User: How does this nanobody sit on its target, a Nudix hydrolase domain-containing protein from Actinomycetes?

Target: MVSPHDRYPLLFAPQRWEWAGVDARFSVRPPEDRLVTNVHVVGFAGDEVVLCRDGRDVWFLPGGTREPGETVSECAARELHEEAGAVLRGPLYVIGAHHAVSDRPAPYRPHQPHPEMAWLWCYAEVSVERPPANPDDGETVLEVRAHPLDEARRLLLTDAPWYPELVSLAAAQRATNTAPPL

Starting nanobody: QVQLQESGGGLVQAGGSLRLSCAASGRTFSLEAMGWYRQAPGKEREFVATIFIGGDTNYADSVKGRFTISRDNAKNTVYLQMNSLKPEDTAVYYCAAASRLSLRRPGSPRVFDYWGQGTQVTVSS

Model: All structures and outcomes here are computed predictions, untested by experiment. Numbering is sequential along each chain, without an antibody scheme.

The binder's Phe47, Phe52, Leu103, Val111 and Phe112 gather around target Trp19. CDR3 also reaches the target's acidic Glu83, Asp137, Glu139 and Asp159.

User: What do the mutations E32Q and T57I do?

Model: In CDR1, Glu32 hydrogen-bonds to target Tyr108 and salt-bridges target Arg109, while CDR2's Thr57 grazes target Arg104. The pair is predicted to be deleterious. No reliable pose emerges, so the lost charge pairing is only a possible cause.

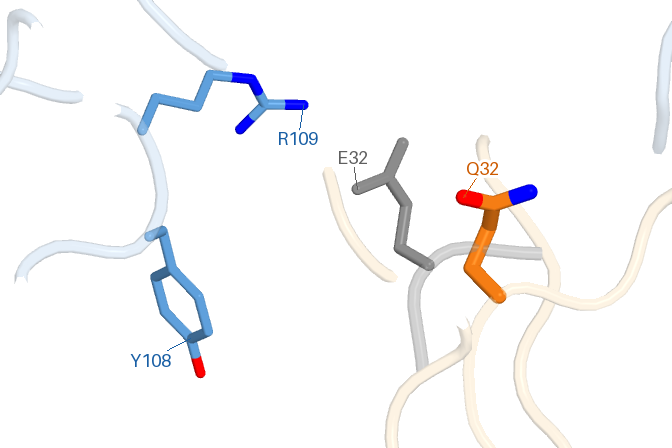
E32Q beside target Tyr108 and Arg109, with the old side chain gray, the new one orange and target residues blue. Dashes in these pictures mark polar contacts in a single prediction; the text follows the consensus of the predictions, so the two can differ.

User: What about N58L with R100H?

Model: Binder Asn58 hydrogen-bonds to target Glu18's backbone, and binder Arg100 pairs with target Asp137 near target Arg109. This variant is predicted to be deleterious. It cannot be placed confidently, and either polar loss might matter.

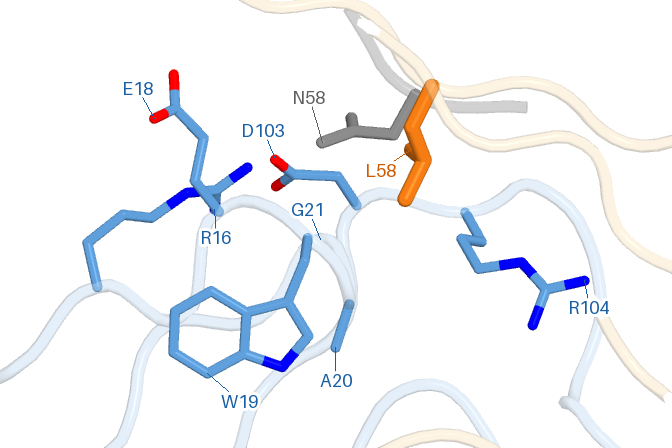
N58L near target Glu18, Trp19 and Ala20.

User: And Y114R?

Model: Tyr114, ending CDR3, hydrogen-bonds to target Glu139. The change is predicted to be neutral and is not kept. Arginine finds no stable partner, suggesting that the bond is dispensable here.

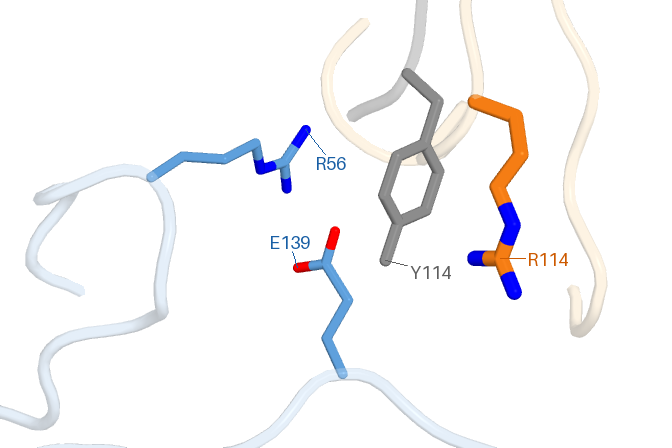
Y114R with target Arg56 and Glu139.

User: How about R27Q, F52D, S99K and L101Y?

Model: Binder Phe52 lies against target Trp19, Arg104 and Tyr108, and binder Leu101 against target Glu139. Binder Arg27 and Ser99 skim the target's 136–139 loop. The set is predicted to be strongly deleterious. No dependable pose results. A carboxylate among aromatic rings is a plausible cause, though not isolated.

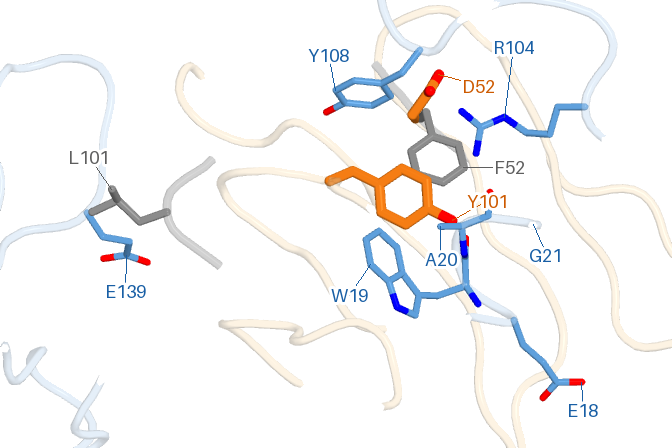
L101Y and F52D, laid onto the earlier pose, near target Trp19, Tyr108 and Glu139.

User: What does P106G do?

Model: CDR3's Pro106 rests on target Trp17, Trp119 and Trp121, its backbone bonding to target Tyr163. Glycine is predicted to be beneficial, so this variant replaces the start as the reference, the design that later mutations build on. Gly106 makes only glancing contacts, while binder Leu101 gains target Phe60. Flexibility may let the loop settle better.

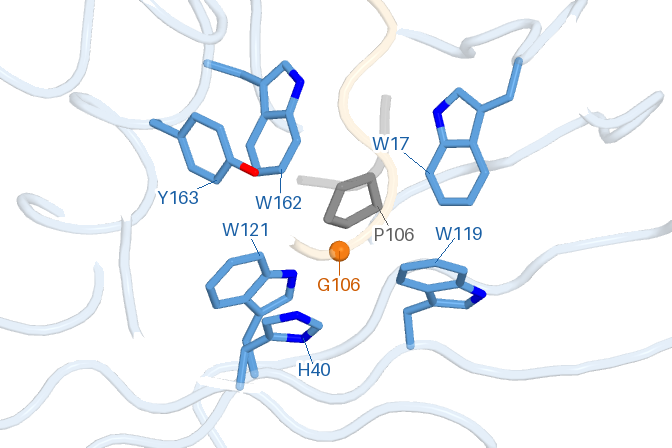
P106G among target Trp17, Trp119, Trp121 and Tyr163.

User: And R104G with P109R?

Model: Binder Arg104 contacts target His40 and Gly64 and salt-bridges Glu79, but lies near the target's positive Arg78. Binder Pro109 brushes target Gln15, Trp19 and Ala160. Together the mutations are predicted to be beneficial and join the reference. In a shifted pose, Gly104's backbone bonds to target Tyr163, and the new Arg109 lies against target Asp159, bonding to its backbone. Either loop freedom or this new anchor could explain the gain.

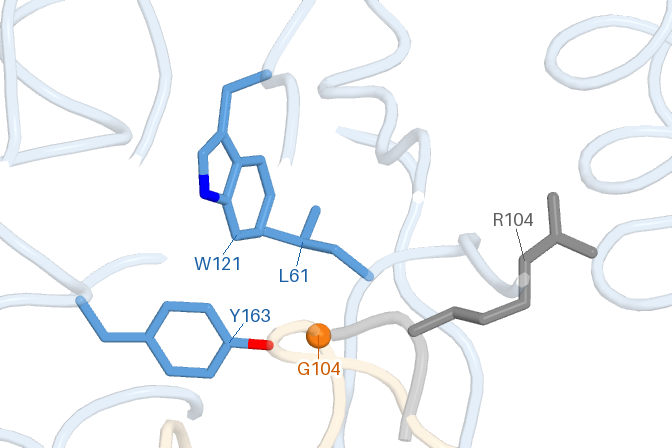
R104G near target Trp121 and Tyr163, with the old binder laid onto the new pose.

User: What happens with R100Y, R105H and R110S?

Model: Binder Arg100 now pairs with target Glu79, Glu82 and Glu83. Binder Arg105 also pairs with Glu83 and touches target Phe60 and Glu139, while binder Arg110 grazes target Val58 and Asp159. This combination is predicted to be strongly deleterious. Tyr100 meets target Thr65, His105 keeps Phe60 and Ser110 skims Asp159. The salt bridges vanish, suggesting that the acidic helix needs a positive partner.

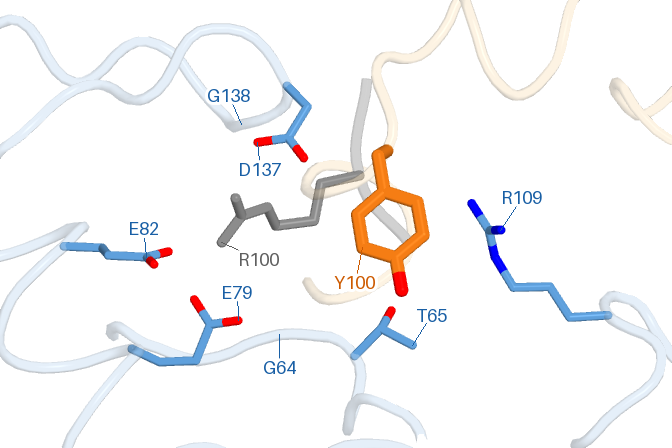
R100Y near target Thr65, Glu79 and Glu82.

User: What about G107M, R110N and F112T?

Model: These CDR3 residues touch the target lightly: Gly107 at Ala160, Trp162 and Tyr163, Arg110 at Val58 and Asp159, and Phe112 at Trp19. The variant is predicted to be deleterious. Yet Met107 nestles against target Trp17 and Trp119, Asn110 bonds to Asp159, and Thr112's backbone bonds to target Arg56. The pose shifts and binder Leu101 leaves target Trp19 and Tyr108, perhaps outweighing those gains.

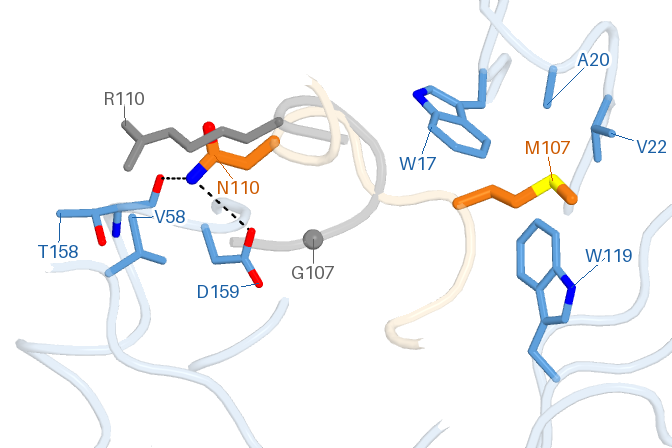
G107M and R110N near target Trp17, Trp119 and Asp159, with the old binder laid onto the new pose.

User: And G54N, D56I and S99T?

Model: In CDR2, Gly54 brushes target Tyr108, while Asp56 salt-bridges target Arg104 and touches Ala106. Binder Ser99 bonds to target Glu139. These mutations are predicted to be beneficial and enter the reference. Asn54 bonds to target Pro107's backbone, Ile56 covers target Arg104, Ala106 and Tyr108, and Thr99 merely grazes target Asp137. Binder Thr57 adds a backbone bond to target Arg104. A closer fit to this loop may repay the lost salt bridge.

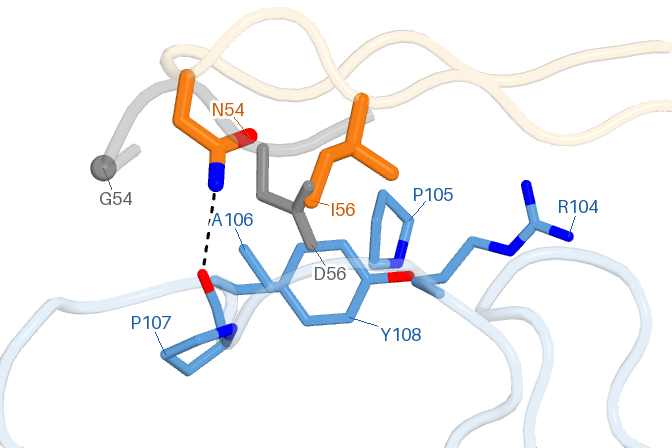
D56I and G54N beside target Arg104, Ala106, Pro107 and Tyr108.

User: How do R110N and V111I fare?

Model: In this reference, binder Arg110 salt-bridges target Asp54 and Glu139 and lies against Val58, Phe60 and Asp159. Binder Val111 touches target Trp19. The pair is predicted to be deleterious. The pose moves, with Ile111 retaining Trp19 but Asn110 only brushing target Arg56, so the lost salt bridges are the likelier cost.

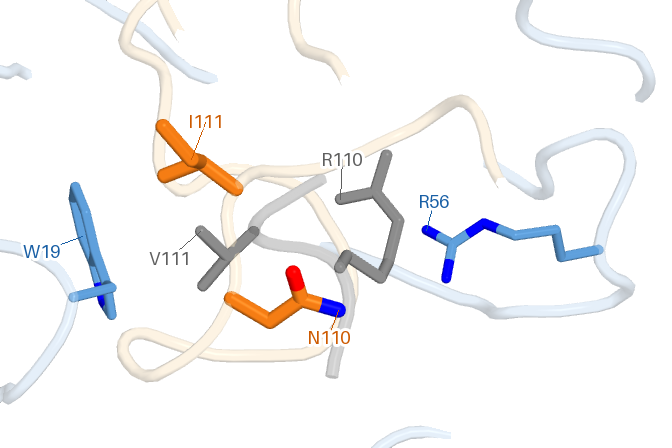
R110N and V111I with target Trp19 and Arg56, the old binder laid onto the new pose.

User: What does N58Q do?

Model: CDR2's Asn58 now bonds to target Tyr108 and the backbones of target Trp19 and Gly21. Glutamine is predicted to be strongly deleterious. No trustworthy pose remains. Since the amide is retained, its longer reach probably misfits this site.

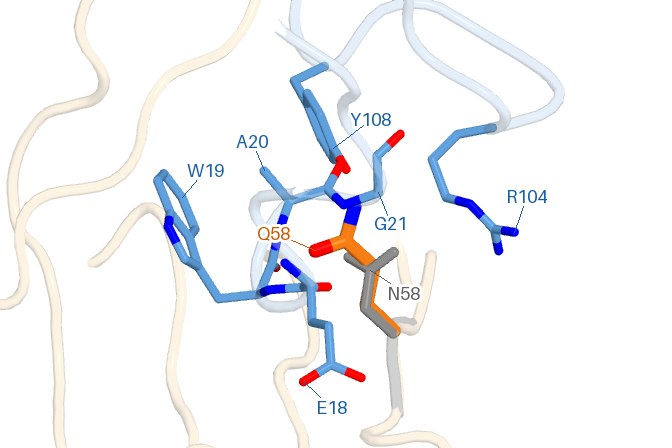
N58Q, laid onto the earlier pose, near target Trp19, Gly21 and Tyr108.

User: And T57Q, G107A and S108E?

Model: Binder Thr57 bonds through its backbone to target Arg104, binder Gly107 skims target Trp17 and its surroundings, and binder Ser108 bonds to target Asp159. The result is predicted to be neutral, leaving the reference unchanged. Gln57 keeps the backbone bond, Ala107 meets Asp159 and Glu108 meets target Trp19. New packing may offset the lost hydrogen bonding.

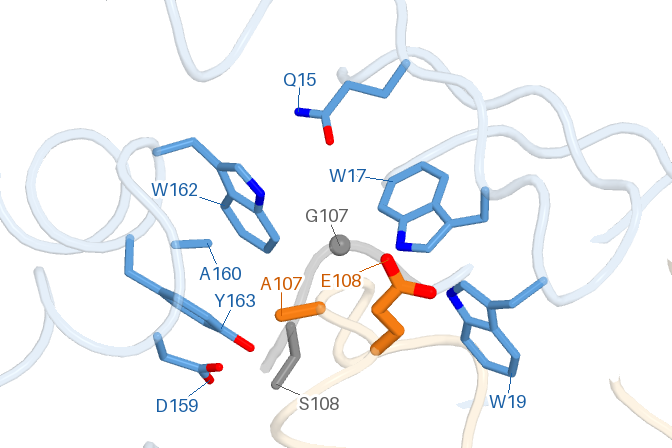
G107A and S108E near target Trp17, Trp19 and Asp159.

User: What about G107L alone?

Model: Binder Gly107 lightly touches target Gln15, Trp17, Asp159, Ala160 and Trp162. Leucine is predicted to be neutral and is not adopted. It settles against Gln15 and Trp17, so there seems to be room for bulk but little reward.

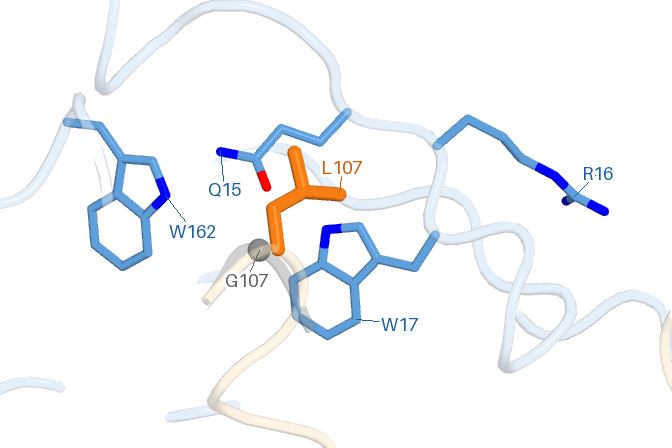
G107L beside target Gln15, Trp17 and Trp162.

User: And Y59R with S108W?

Model: Binder Tyr59 grazes target Glu18, and binder Ser108 bonds to target Asp159. This pairing is predicted to be deleterious. Arg59 stays marginal and Trp108 only brushes target Trp19. Losing serine's bond may contribute, as may binder Thr50 and Asn58 losing contacts at target Trp19 and Gly21.

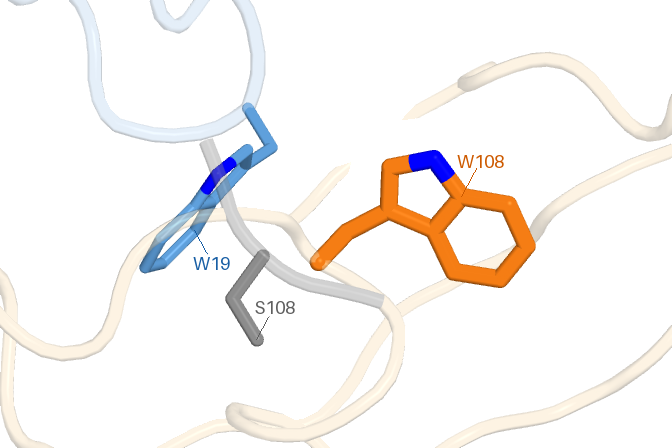
S108W near target Trp19, with the old binder laid onto the new pose.

User: What comes of I56D, G106P, R109P and R110Y?

Model: Binder Ile56 covers target Arg104, Ala106 and Tyr108. The binder's Gly106 and Arg109 bond through their backbones to target Trp19 and Asp159 respectively, and its Arg110 pairs with target Asp54 and Glu139. The set is predicted to be strongly deleterious. In a shifted pose, Asp56 regains its salt bridge, Pro106 meets target Trp17, Pro109 has no lasting contact, and Tyr110 touches target Val58 and Asp159. Prolines stiffen the loop and lack a backbone NH, which may explain part of the loss.

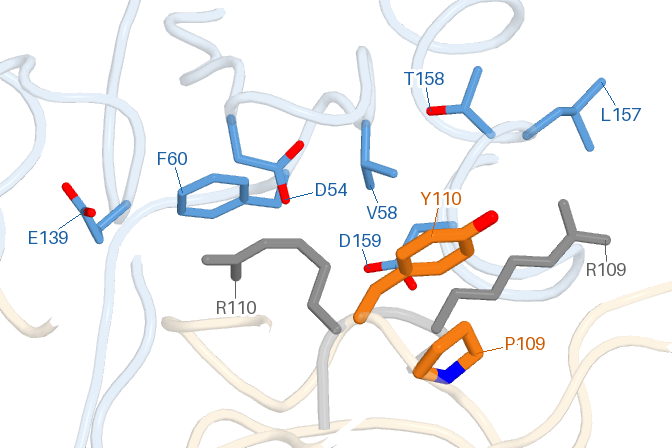
R110Y and R109P near target Asp54, Val58, Glu139 and Asp159.

User: How about F29S, A33L, L101R and R110N?

Model: CDR1's Phe29 and Ala33 have no stable contacts. Binder Leu101 touches target Trp19 and bonds through its backbone to target Arg109, while binder Arg110 pairs with target Asp54 and Glu139. The variant is predicted to be beneficial and becomes the reference.

The pose shifts, and Arg101 salt-bridges target Glu79, Glu82, Glu83 and Asp137 despite nearby target Arg78. Leu33 joins target Trp19, Asn110 bonds to target Arg56 and Asp159, and Ser29 stays free. Charge matching plausibly helps, though no mutation is isolated. R110N also appears in deleterious variants, so its effect may depend on context.

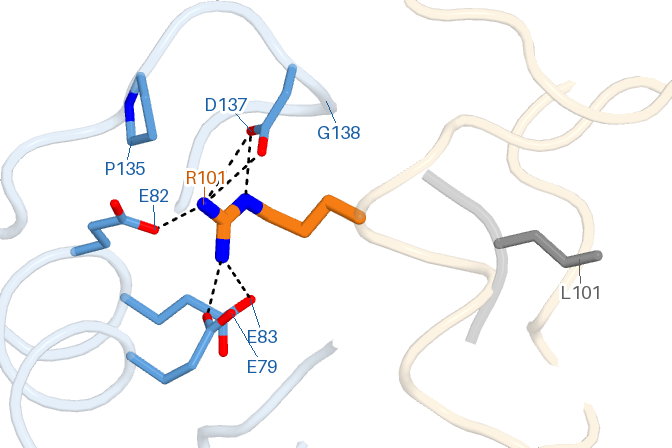
L101R near target Glu79, Glu82, Glu83 and Asp137, with the old binder laid onto the new pose.

User: And S30R, L33Y, F52I and R101N?

Model: Binder Ser30 touches target Asp137, binder Leu33 and Phe52 meet target Trp19, and binder Arg101 holds the acidic cluster. These mutations are predicted to be strongly deleterious. Arg30 bonds to the backbones of target Asp136 and Gly138, and Tyr33 adds target Tyr108 and Arg104. However, Ile52 keeps only Tyr108, and Asn101 just meets target Gly138. Lost salt bridges and aromatic packing probably dominate.

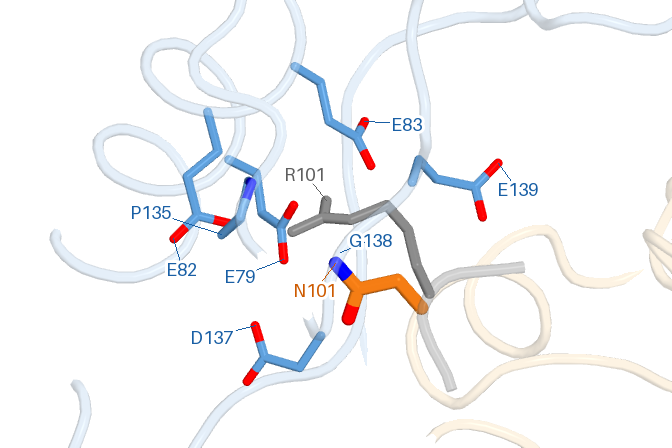
R101N near target Glu79, Glu82, Glu83 and Gly138.

User: Which design is best overall?

Model: It carries F29S, A33L, G54N, D56I, S99T, L101R, R104G, P106G, R109 in place of the original proline (P109R) and R110N. It is predicted to be far better than the start, with a confidently modelled interface.

Final nanobody: QVQLQESGGGLVQAGGSLRLSCAASGRTSSLELMGWYRQAPGKEREFVATIFINGITNYADSVKGRFTISRDNAKNTVYLQMNSLKPEDTAVYYCAAATRRSLGRGGSRNVFDYWGQGTQVTVSS

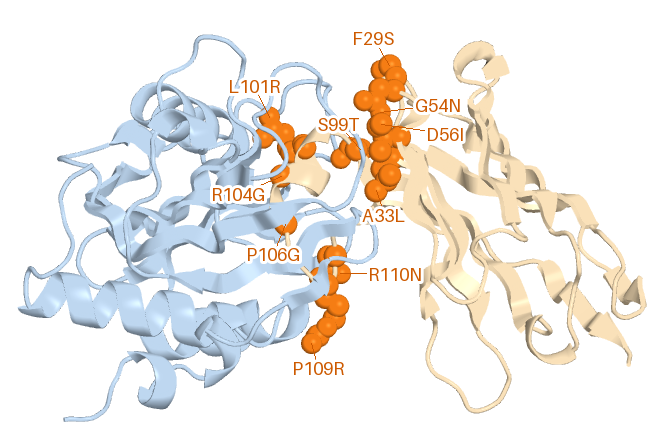
The final complex, with the target pale blue, the binder pale orange and side chains differing from the start as orange spheres.

User: What does this target want from a binder?

Model: The predictions favor an arginine facing target Glu79, Glu82 and Glu83, finally supplied by binder position 101. Around target Trp19 they favor hydrophobic side chains at binder positions 33, 47, 52, 103, 111 and 112. Binder Asn54 and Ile56 suit the target's 104–108 loop, glycines suit binder positions 104 and 106, and binder Ser108, Arg109 and Asn110 offer hydrogen bonds to target Asp159.

They disfavor leaving the acidic helix without a positive partner, lengthening binder Asn58, and combinations that replace binder Phe52 or restore CDR3's prolines. Extra bulk at binder position 107 brings no predicted gain.